The target is a universal stress protein from Deltaproteobacteria bacterium HGW-Deltaproteobacteria-2, possibly a single domain of it. The site is a largely helical surface, with adjoining strand and loop residues, and the binder is a nanobody of 124 residues. Everything said here about binding, structures and outcomes alike, comes from computation rather than measurement.

Target sequence: MFAPKNILVPTDFSKYADAALKIAVDMAVTYDANIYLLHAVDNTISRKSLDYGIRYEEIKQIEENSISSSAERLKKQAAAIIKSDKVKVVFDTKLGDPSEIILKEQKAKKVDLIVIASHGKSGIVRYLMGSVATKVAKSAKCPVMVVKI

Starting nanobody: QVQLQESGGGLVQTGGSLRLSCKASGRTFGVVLVAWSRQAPGKQREFVASINLIDEFIYYSGSVKGRFTVSRDNAKETVYLQMNDLKPEDSAVYYCAALSYEEEDGEDKLHNYWGRGTQVTVSS

Modelled complex:
Amino acid sequence: MFAPKNILVPTDFSKYADAALKIAVDMAVTYDANIYLLHAVDNTISRKSLDYGIRYEEIKQIEENSISSSAERLKKQAAAIIKSDKVKVVFDTKLGDPSEIILKEQKAKKVDLIVIASHGKSGIVRYLMGSVATKVAKSAKCPVMVVKI
Amino acid sequence: QVQLQESGGGLVQTGGSLRLSCKASGRTFGVVLVAWSRQAPGKQREFVASINLIDEFIYYSGSVKGRFTVSRDNAKETVYLQMNDLKPEDSAVYYCAALSYEEEDGEDKLHNYWGRGTQVTVSS
């Protein structure tokens, strides 16, 4: 019987990531599982900011602030979506390549299910799961559920 | 391809205010960061402010912090730069820039896009 105990939910704070978290919460309640809610801050974004005249010292400050801002956003996302006291949530924010971070976290936390949104794109806000979801599904050492809306 | 168009520049007196707009069009769904830079004649391009559209963090250079404010209107696909308490040293061509993920050969790669700039002139 498939009964996941450690569910990894990567998020980019989009409505698509919200849908993935909702599914993962239902599973976590059903199987008495932990949710690892993860945001990977892509350092390529901050590094490209050198093209705008930002100094290297400022890049480090921007990266540190993005980590802190993302940590606050993870808590807000969880508070809005997770209404059950039965669900244990572990928050994490990592700097680096999103697919590499997710795969590394899958091993480090003995994740037995990854619940990740498929991509869906609109407006100026980007949902990043297209190529990330594909790479994760190809390389993960556990089942991957790709959530569509 | 993302296209950026700045507007709102002009002539203003010291202490005055202007609001710049950066309207994005084209394939904007991959845009993850919008930045404002400025360049005065004979000077290097200077970073002004940026907004990360994923985590919503806004970063200001020290020279403008407390006087300038970035905001956005997703429905209009526009980022704004509100410039208050303007000084003669704020005179420059202001450029909007964007980083956008675009799929190439099965990979998401970041591309830079730049607007044409808008002139801001602050008189004494």

Residues are numbered sequentially along each chain, not by an antibody scheme. At the start, binder framework, CDR1 and CDR3 residues gather around target Tyr52, while CDR2 lies along the helix running from target Glu58 to Arg73. Each step is compared with the working design, the best one so far, which is initially the starting nanobody.

The first step, D55N in CDR2, is predicted to leave binding about the same. Binder Asp55 hydrogen-bonds to target Ser66 and, through a backbone contact, to Ser69. Asparagine keeps the Ser66 bond, trades the Ser69 link for one to target Arg73, and touches target Phe13. The negative charge appears dispensable at this side-chain length. Asp55 stays.

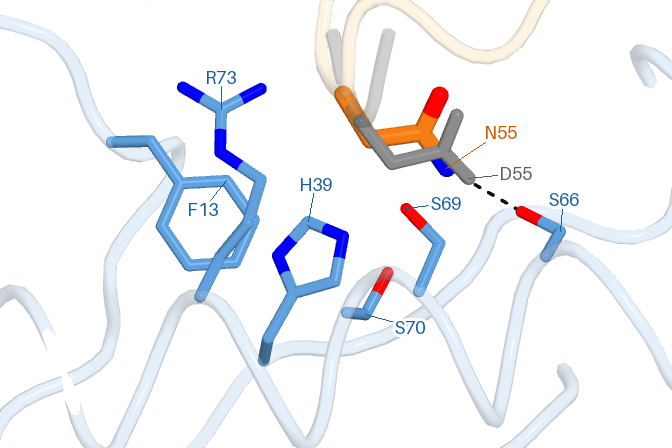
D55N near target Phe13, Ser66, Ser69 and Arg73, with the old side chain in gray, the new one in orange and target residues in blue. These views use one predicted model apiece and draw its polar contacts as dashes; only those that persist from model to model count as bonds in the text.

A35M, in CDR1, is predicted to diminish binding severely. Binder Ala35 rests its methyl group against target Tyr52, whereas the methionine variant yields no reliable model of the complex. A long side chain plausibly takes up room that the tyrosine ring needs, and the replacement is dropped.

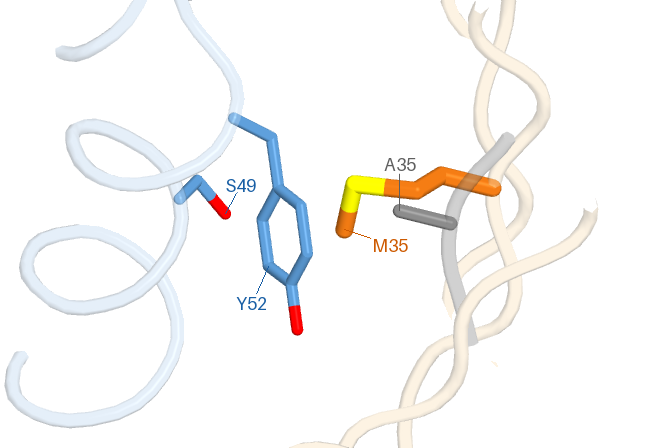
A35M beside target Ser49 and Tyr52.

With N112D in CDR3, the nanobody is predicted to bind more weakly. Binder Asn112 hydrogen-bonds to target Asp51 and Tyr52. Aspartate still lies against the ring, but it loses both bonds and puts a negative charge near Asp51. Binder Leu110 also parts from target Lys48, and binder Asp108 no longer nestles against target Ser131. In this setting, nothing seems to offset the repulsion and lost bonds, so Asn112 is retained.

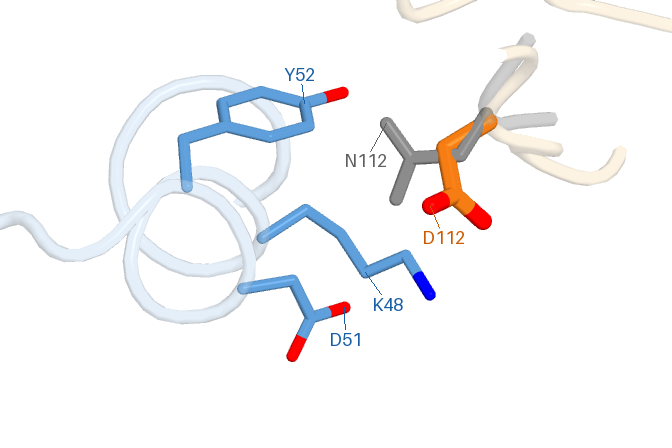
N112D with target Lys48, Asp51 and Tyr52.

V32D in CDR1 and L99F in CDR3, made together, score far below the working design. Binder Val32 and Leu99 both touch target Ile45, and Leu99 also meets target Lys48 and Tyr52. The variant cannot be placed on the target with confidence. A charge against a hydrophobic patch could explain this, as could a bulky ring in a tight space, but the two effects cannot be separated. Neither replacement is kept.

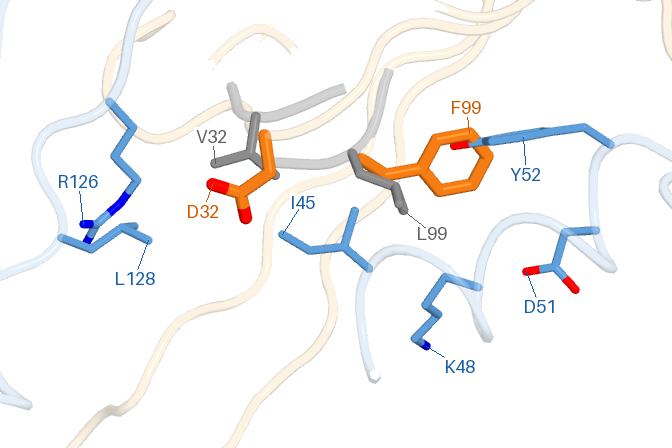
V32D and L99F, overlaid on the earlier design's pose, near target Ile45, Lys48, Tyr52 and Leu128.

A35L is predicted to be very harmful. Leucine touches target Tyr52 as alanine does, but binder Leu33 and Phe47 lose their hold on that ring. New contacts from binder Phe29 to target Gly123 and from binder Tyr59 to target Gln61 do not compensate. Together with the methionine result, this suggests that a larger residue at position 35 crowds the tyrosine away from its other partners. Alanine remains.

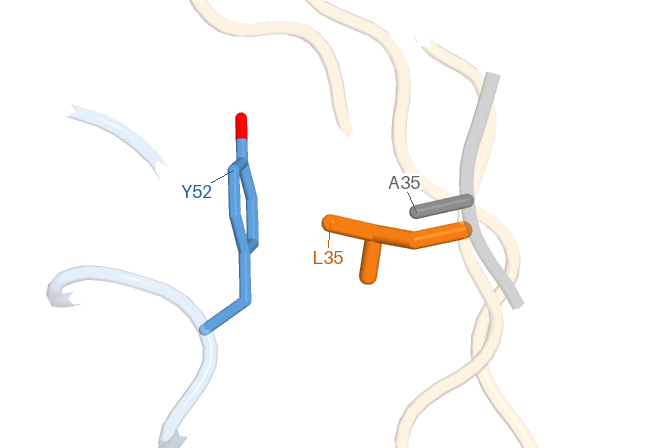
A35L next to target Tyr52.

Y101E, in CDR3, is predicted to be harmless, though no better. Binder Tyr101 hydrogen-bonds to target Asp42 and leans on target Leu128. Glutamate finds no lasting partner, and binder Leu99 slips off target Tyr52. These losses register so little that the tyrosine's contacts may be peripheral. The working design is unchanged.

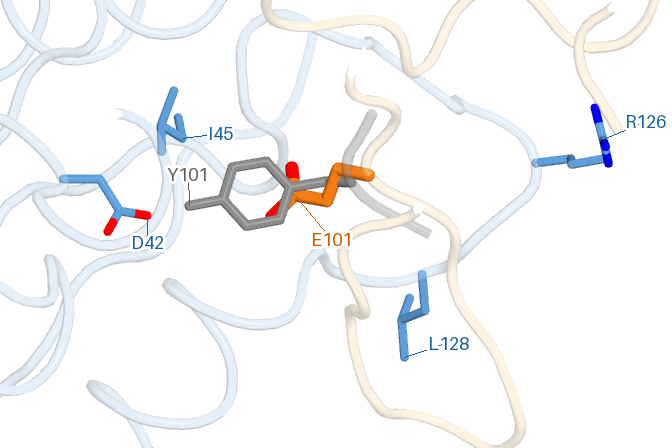
Y101E with target Asp42, Ile45, Arg126 and Leu128.

Y101N likewise scores level with the working design. Asparagine forms no persistent contact in place of those with target Asp42 and Leu128, and binder Leu99 again leaves target Tyr52. An acid and a neutral amide behave alike, so the position appears tolerant despite the hydrogen bond its tyrosine makes. Tyr101 is carried forward.

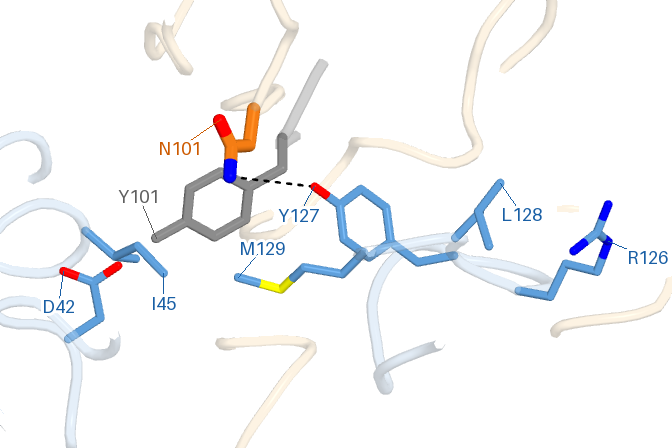
Y101N near target Asp42, Ile45, Leu128 and Met129.

The pair T28V in CDR1 and Y59D in CDR2 is expected to reduce affinity. Binder position 28 only grazes the target loop around Gly123, before and after. Binder Tyr59 lies across target Glu58 and Ile62, while aspartate keeps only Ile62. Elsewhere, binder Phe57 gains a contact with target Ser69, and binder Asp108 sits less closely against target Ser131. Exchanging a broad ring for a short acid near a glutamate is the likelier cause, although it is not tested alone. Both replacements are discarded.

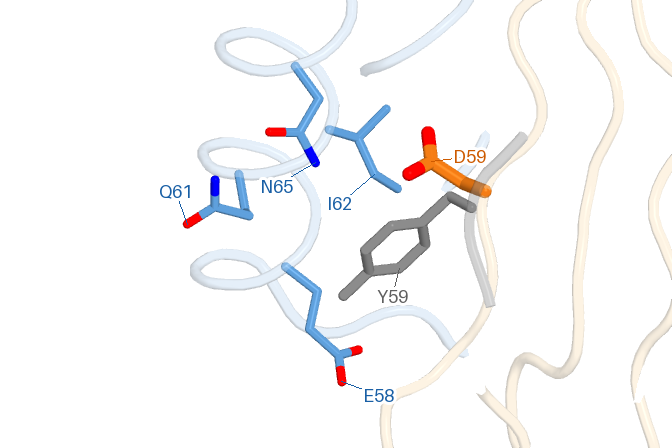
Y59D beside target Glu58, Gln61, Ile62 and Asn65.

E56I, in CDR2, makes little difference to predicted binding. Binder Glu56 forms a salt bridge with target Arg73, which isoleucine merely brushes, and the packing of binder Asp108 against target Ser131 lapses too. Exposed salt bridges often contribute little because water competes for both charges, and that may apply here. Glu56 stays.

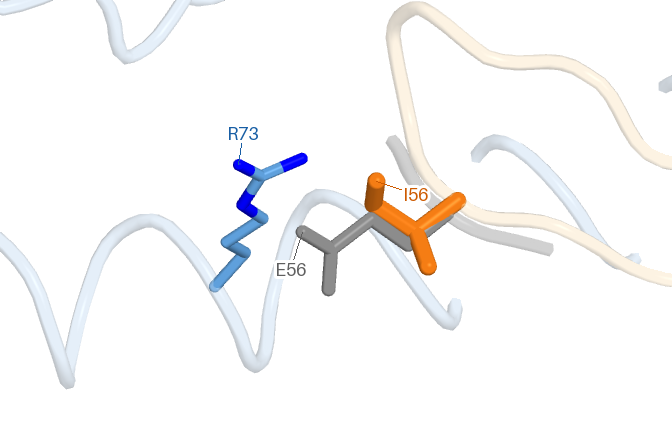
D55's neighbor replacement E56I facing target Arg73.

D55E is predicted to boost binding. Where binder Asp55 engages target Ser66 and Ser69, glutamate extends to a target strand, hydrogen-bonding to His39 and lying against His39 and Val41. It has a backbone-mediated bond to target Arg73 as well, and binder Tyr101 picks up target Ile45. The charge is unchanged, so the benefit probably comes from the reach of the extra methylene. This variant becomes the working design.

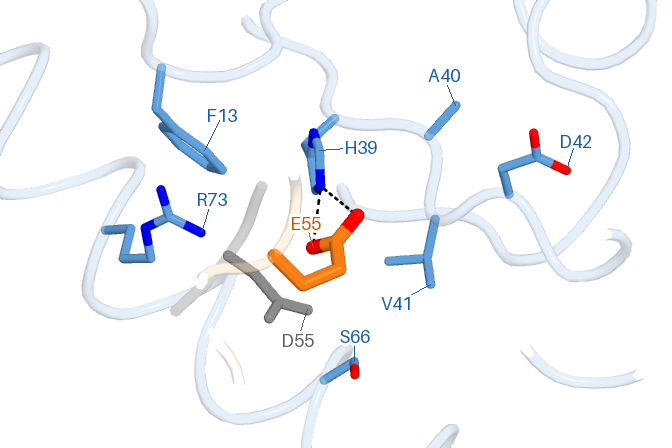
D55E among target His39, Val41, Ser66 and Arg73.

Combining Y59K in CDR2 with A97V in CDR3 gives a nanobody predicted to bind much more weakly. Binder Tyr59 by now hydrogen-bonds to target Glu58. Lysine still touches Glu58 and Ile62 but loses that bond and forms no salt bridge, despite its complementary charge. At binder position 97, valine contacts target Tyr52 just as alanine does, and binder Tyr101 gains a bond to target Thr44. These modest shifts do not explain so large a drop or show which replacement causes it. Neither is adopted.

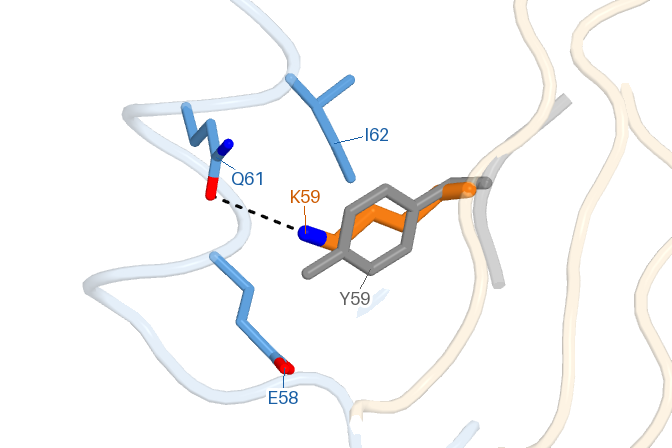
Y59K with target Glu58, Gln61 and Ile62.

L99W scores below the working design. Binder Leu99 fits among target Ile45, Lys48 and Tyr52. Tryptophan adds a contact with target Asp51 and a hydrogen bond to Tyr52, but gives up Ile45. Binder Leu33 and Leu110 lose Ile45 too, with Leu33 moving to Lys48, and binder Phe47 loses target Gly53. The large ring seems to disturb the hydrophobic cluster around Ile45, at a cost greater than its new bond repays. Leucine is kept.

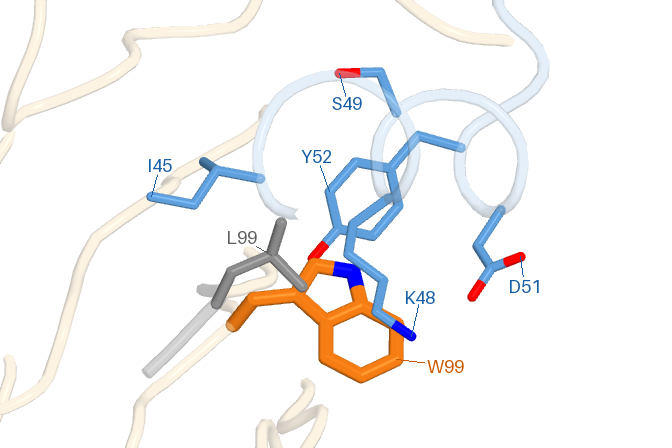
L99W among target Ile45, Lys48, Asp51 and Tyr52.

F57V, in CDR2, is expected to enhance affinity. Binder Phe57 rests on target Ile62 and Asn65, and valine sits against Asn65 and Ser66 instead. Nearby, binder Glu55 gains a hydrogen bond to Ser66 and switches its backbone-mediated link from target Arg73 to Ser69, while binder Tyr101 lets go of target Ile45. The smaller side chain may let CDR2 settle more snugly against the helix. Val57 joins Glu55 in the working design.

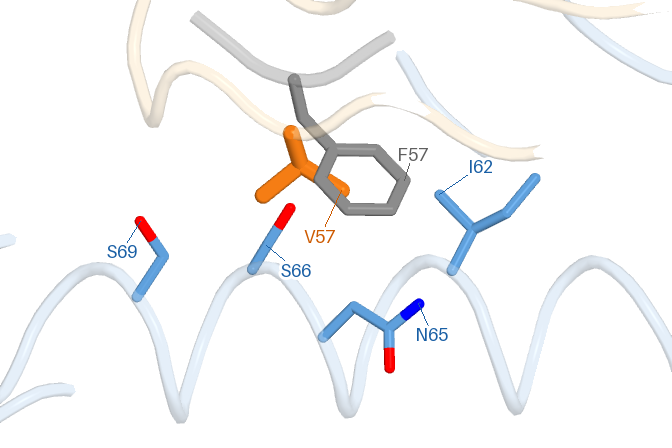
F57V along target Ile62, Asn65, Ser66 and Ser69.

With A97I and N112D together in CDR3, the nanobody is predicted to bind more tightly. Isoleucine takes over the contact of binder Ala97 with target Tyr52. Binder framework residues Ser37 and Arg45 now press on that ring, while binder Leu33 and Leu99 release it. Binder Asp112 gives up the asparagine's bond to target Asp51 and sits near its like charge, but this time it keeps the bond to Tyr52 and forms a salt bridge with target Lys48. Since N112D alone scores lower in the starting design, its effect may depend on repacking by position 97 or on the intervening CDR2 changes. Neither replacement can be credited alone, and both are carried forward.

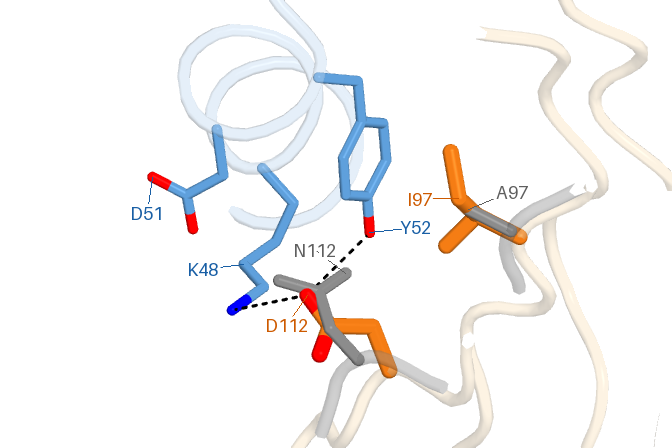
A97I and N112D around target Lys48, Asp51 and Tyr52.

E55S is predicted to diminish binding sharply. Binder Glu55 bridges target His39, Val41 and Ser66, whereas serine has only a backbone-mediated bond to target Arg73. Binder Glu56 also loses its salt bridge to Arg73, and binder Tyr59 its bond to target Glu58, although binder Leu33 regains target Ile45. So short a side chain apparently leaves CDR2 poorly anchored. Glutamate stays.

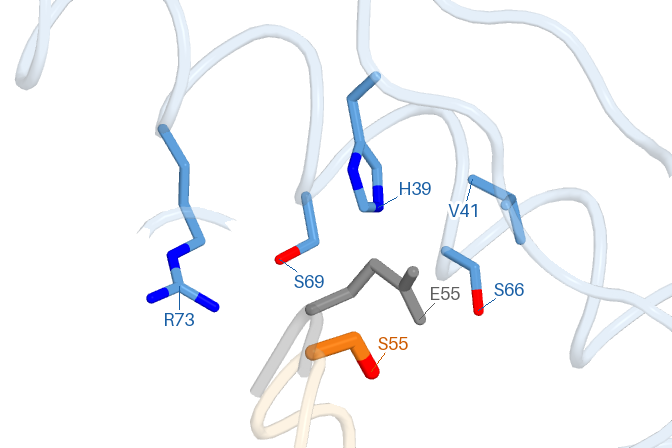
E55S near target His39, Val41, Ser66 and Arg73.

E55N is predicted to be harmful. Asparagine preserves the bonds to target Ser66 and Ser69 but no longer reaches target His39 or Val41, and binder Asp108 loses a bond to the backbone of target Ser131. Glutamate thus outscores the similarly sized aspartate and asparagine, with serine far behind, which suggests that reach matters more than charge alone. Glu55 is retained.

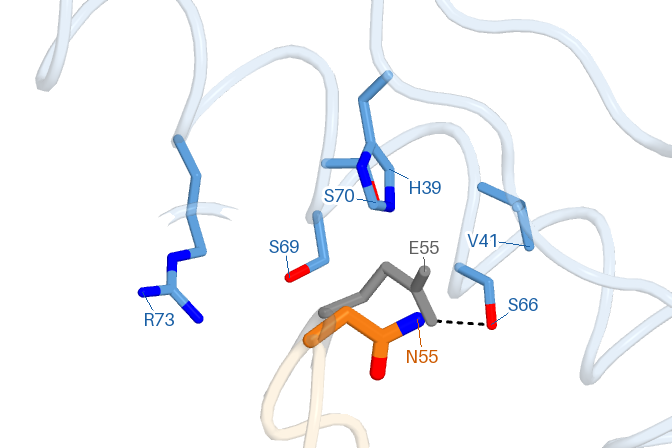
E55N with target His39, Val41, Ser66 and Ser69.

I97V leaves predicted affinity essentially unchanged. Both branched side chains lie against target Tyr52, so isoleucine's extra carbon seems unnecessary. Valine's acceptability here also points toward Y59K as the trouble in the earlier pair, though the backgrounds differ. Ile97 stays.

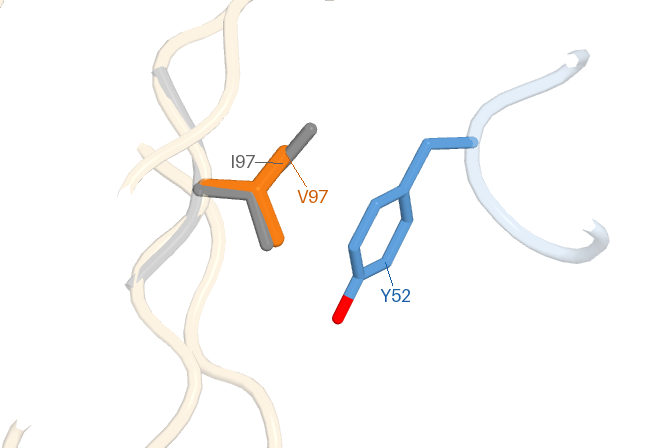
I97V against target Tyr52.

The best design overall carries D55E, F57V, A97I and N112D. It scores far above the starting nanobody, and its interface is modelled with confidence.

Final nanobody: QVQLQESGGGLVQTGGSLRLSCKASGRTFGVVLVAWSRQAPGKQREFVASINLIEEVIYYSGSVKGRFTVSRDNAKETVYLQMNDLKPEDSAVYYCIALSYEEEDGEDKLHDYWGRGTQVTVSS

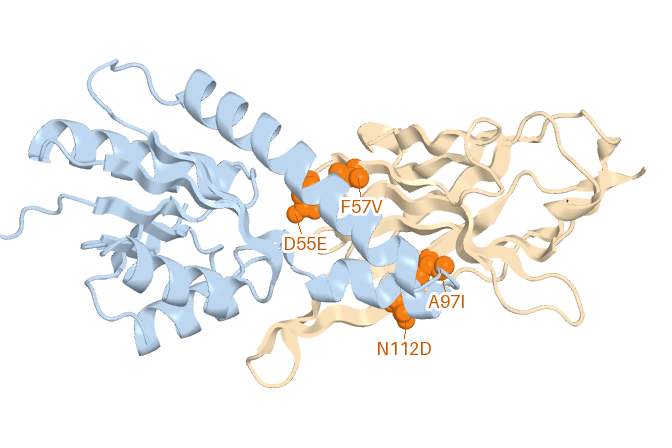
The whole final complex, with the target in pale blue, the binder in pale orange and the side chains that differ from the start as orange spheres.

For this target, the predictions favor a close-fitting pocket around its Tyr52, built from binder Ser37, Arg45, Phe47 and Trp114, a small alanine at 35, and isoleucine or valine at 97. Aspartate at binder position 112, paired with target Lys48, is favored only alongside the other adopted replacements. Target Ile45 is covered by the aliphatic binder residues Val32, Leu99 and Leu110. In CDR2, the predictions favor a glutamate at 55 that spans target His39, Val41 and Ser66, a compact valine at 57 and, less certainly, tyrosine at 59 over target Glu58 and Ile62. Binder positions 56 and 101 appear forgiving.

The predictions argue against larger side chains at binder position 35, tryptophan at 99 and shorter side chains at 55. An acid at 32, phenylalanine at 99 and either charge at 59 are also suspect, though each is tested only as part of a pair.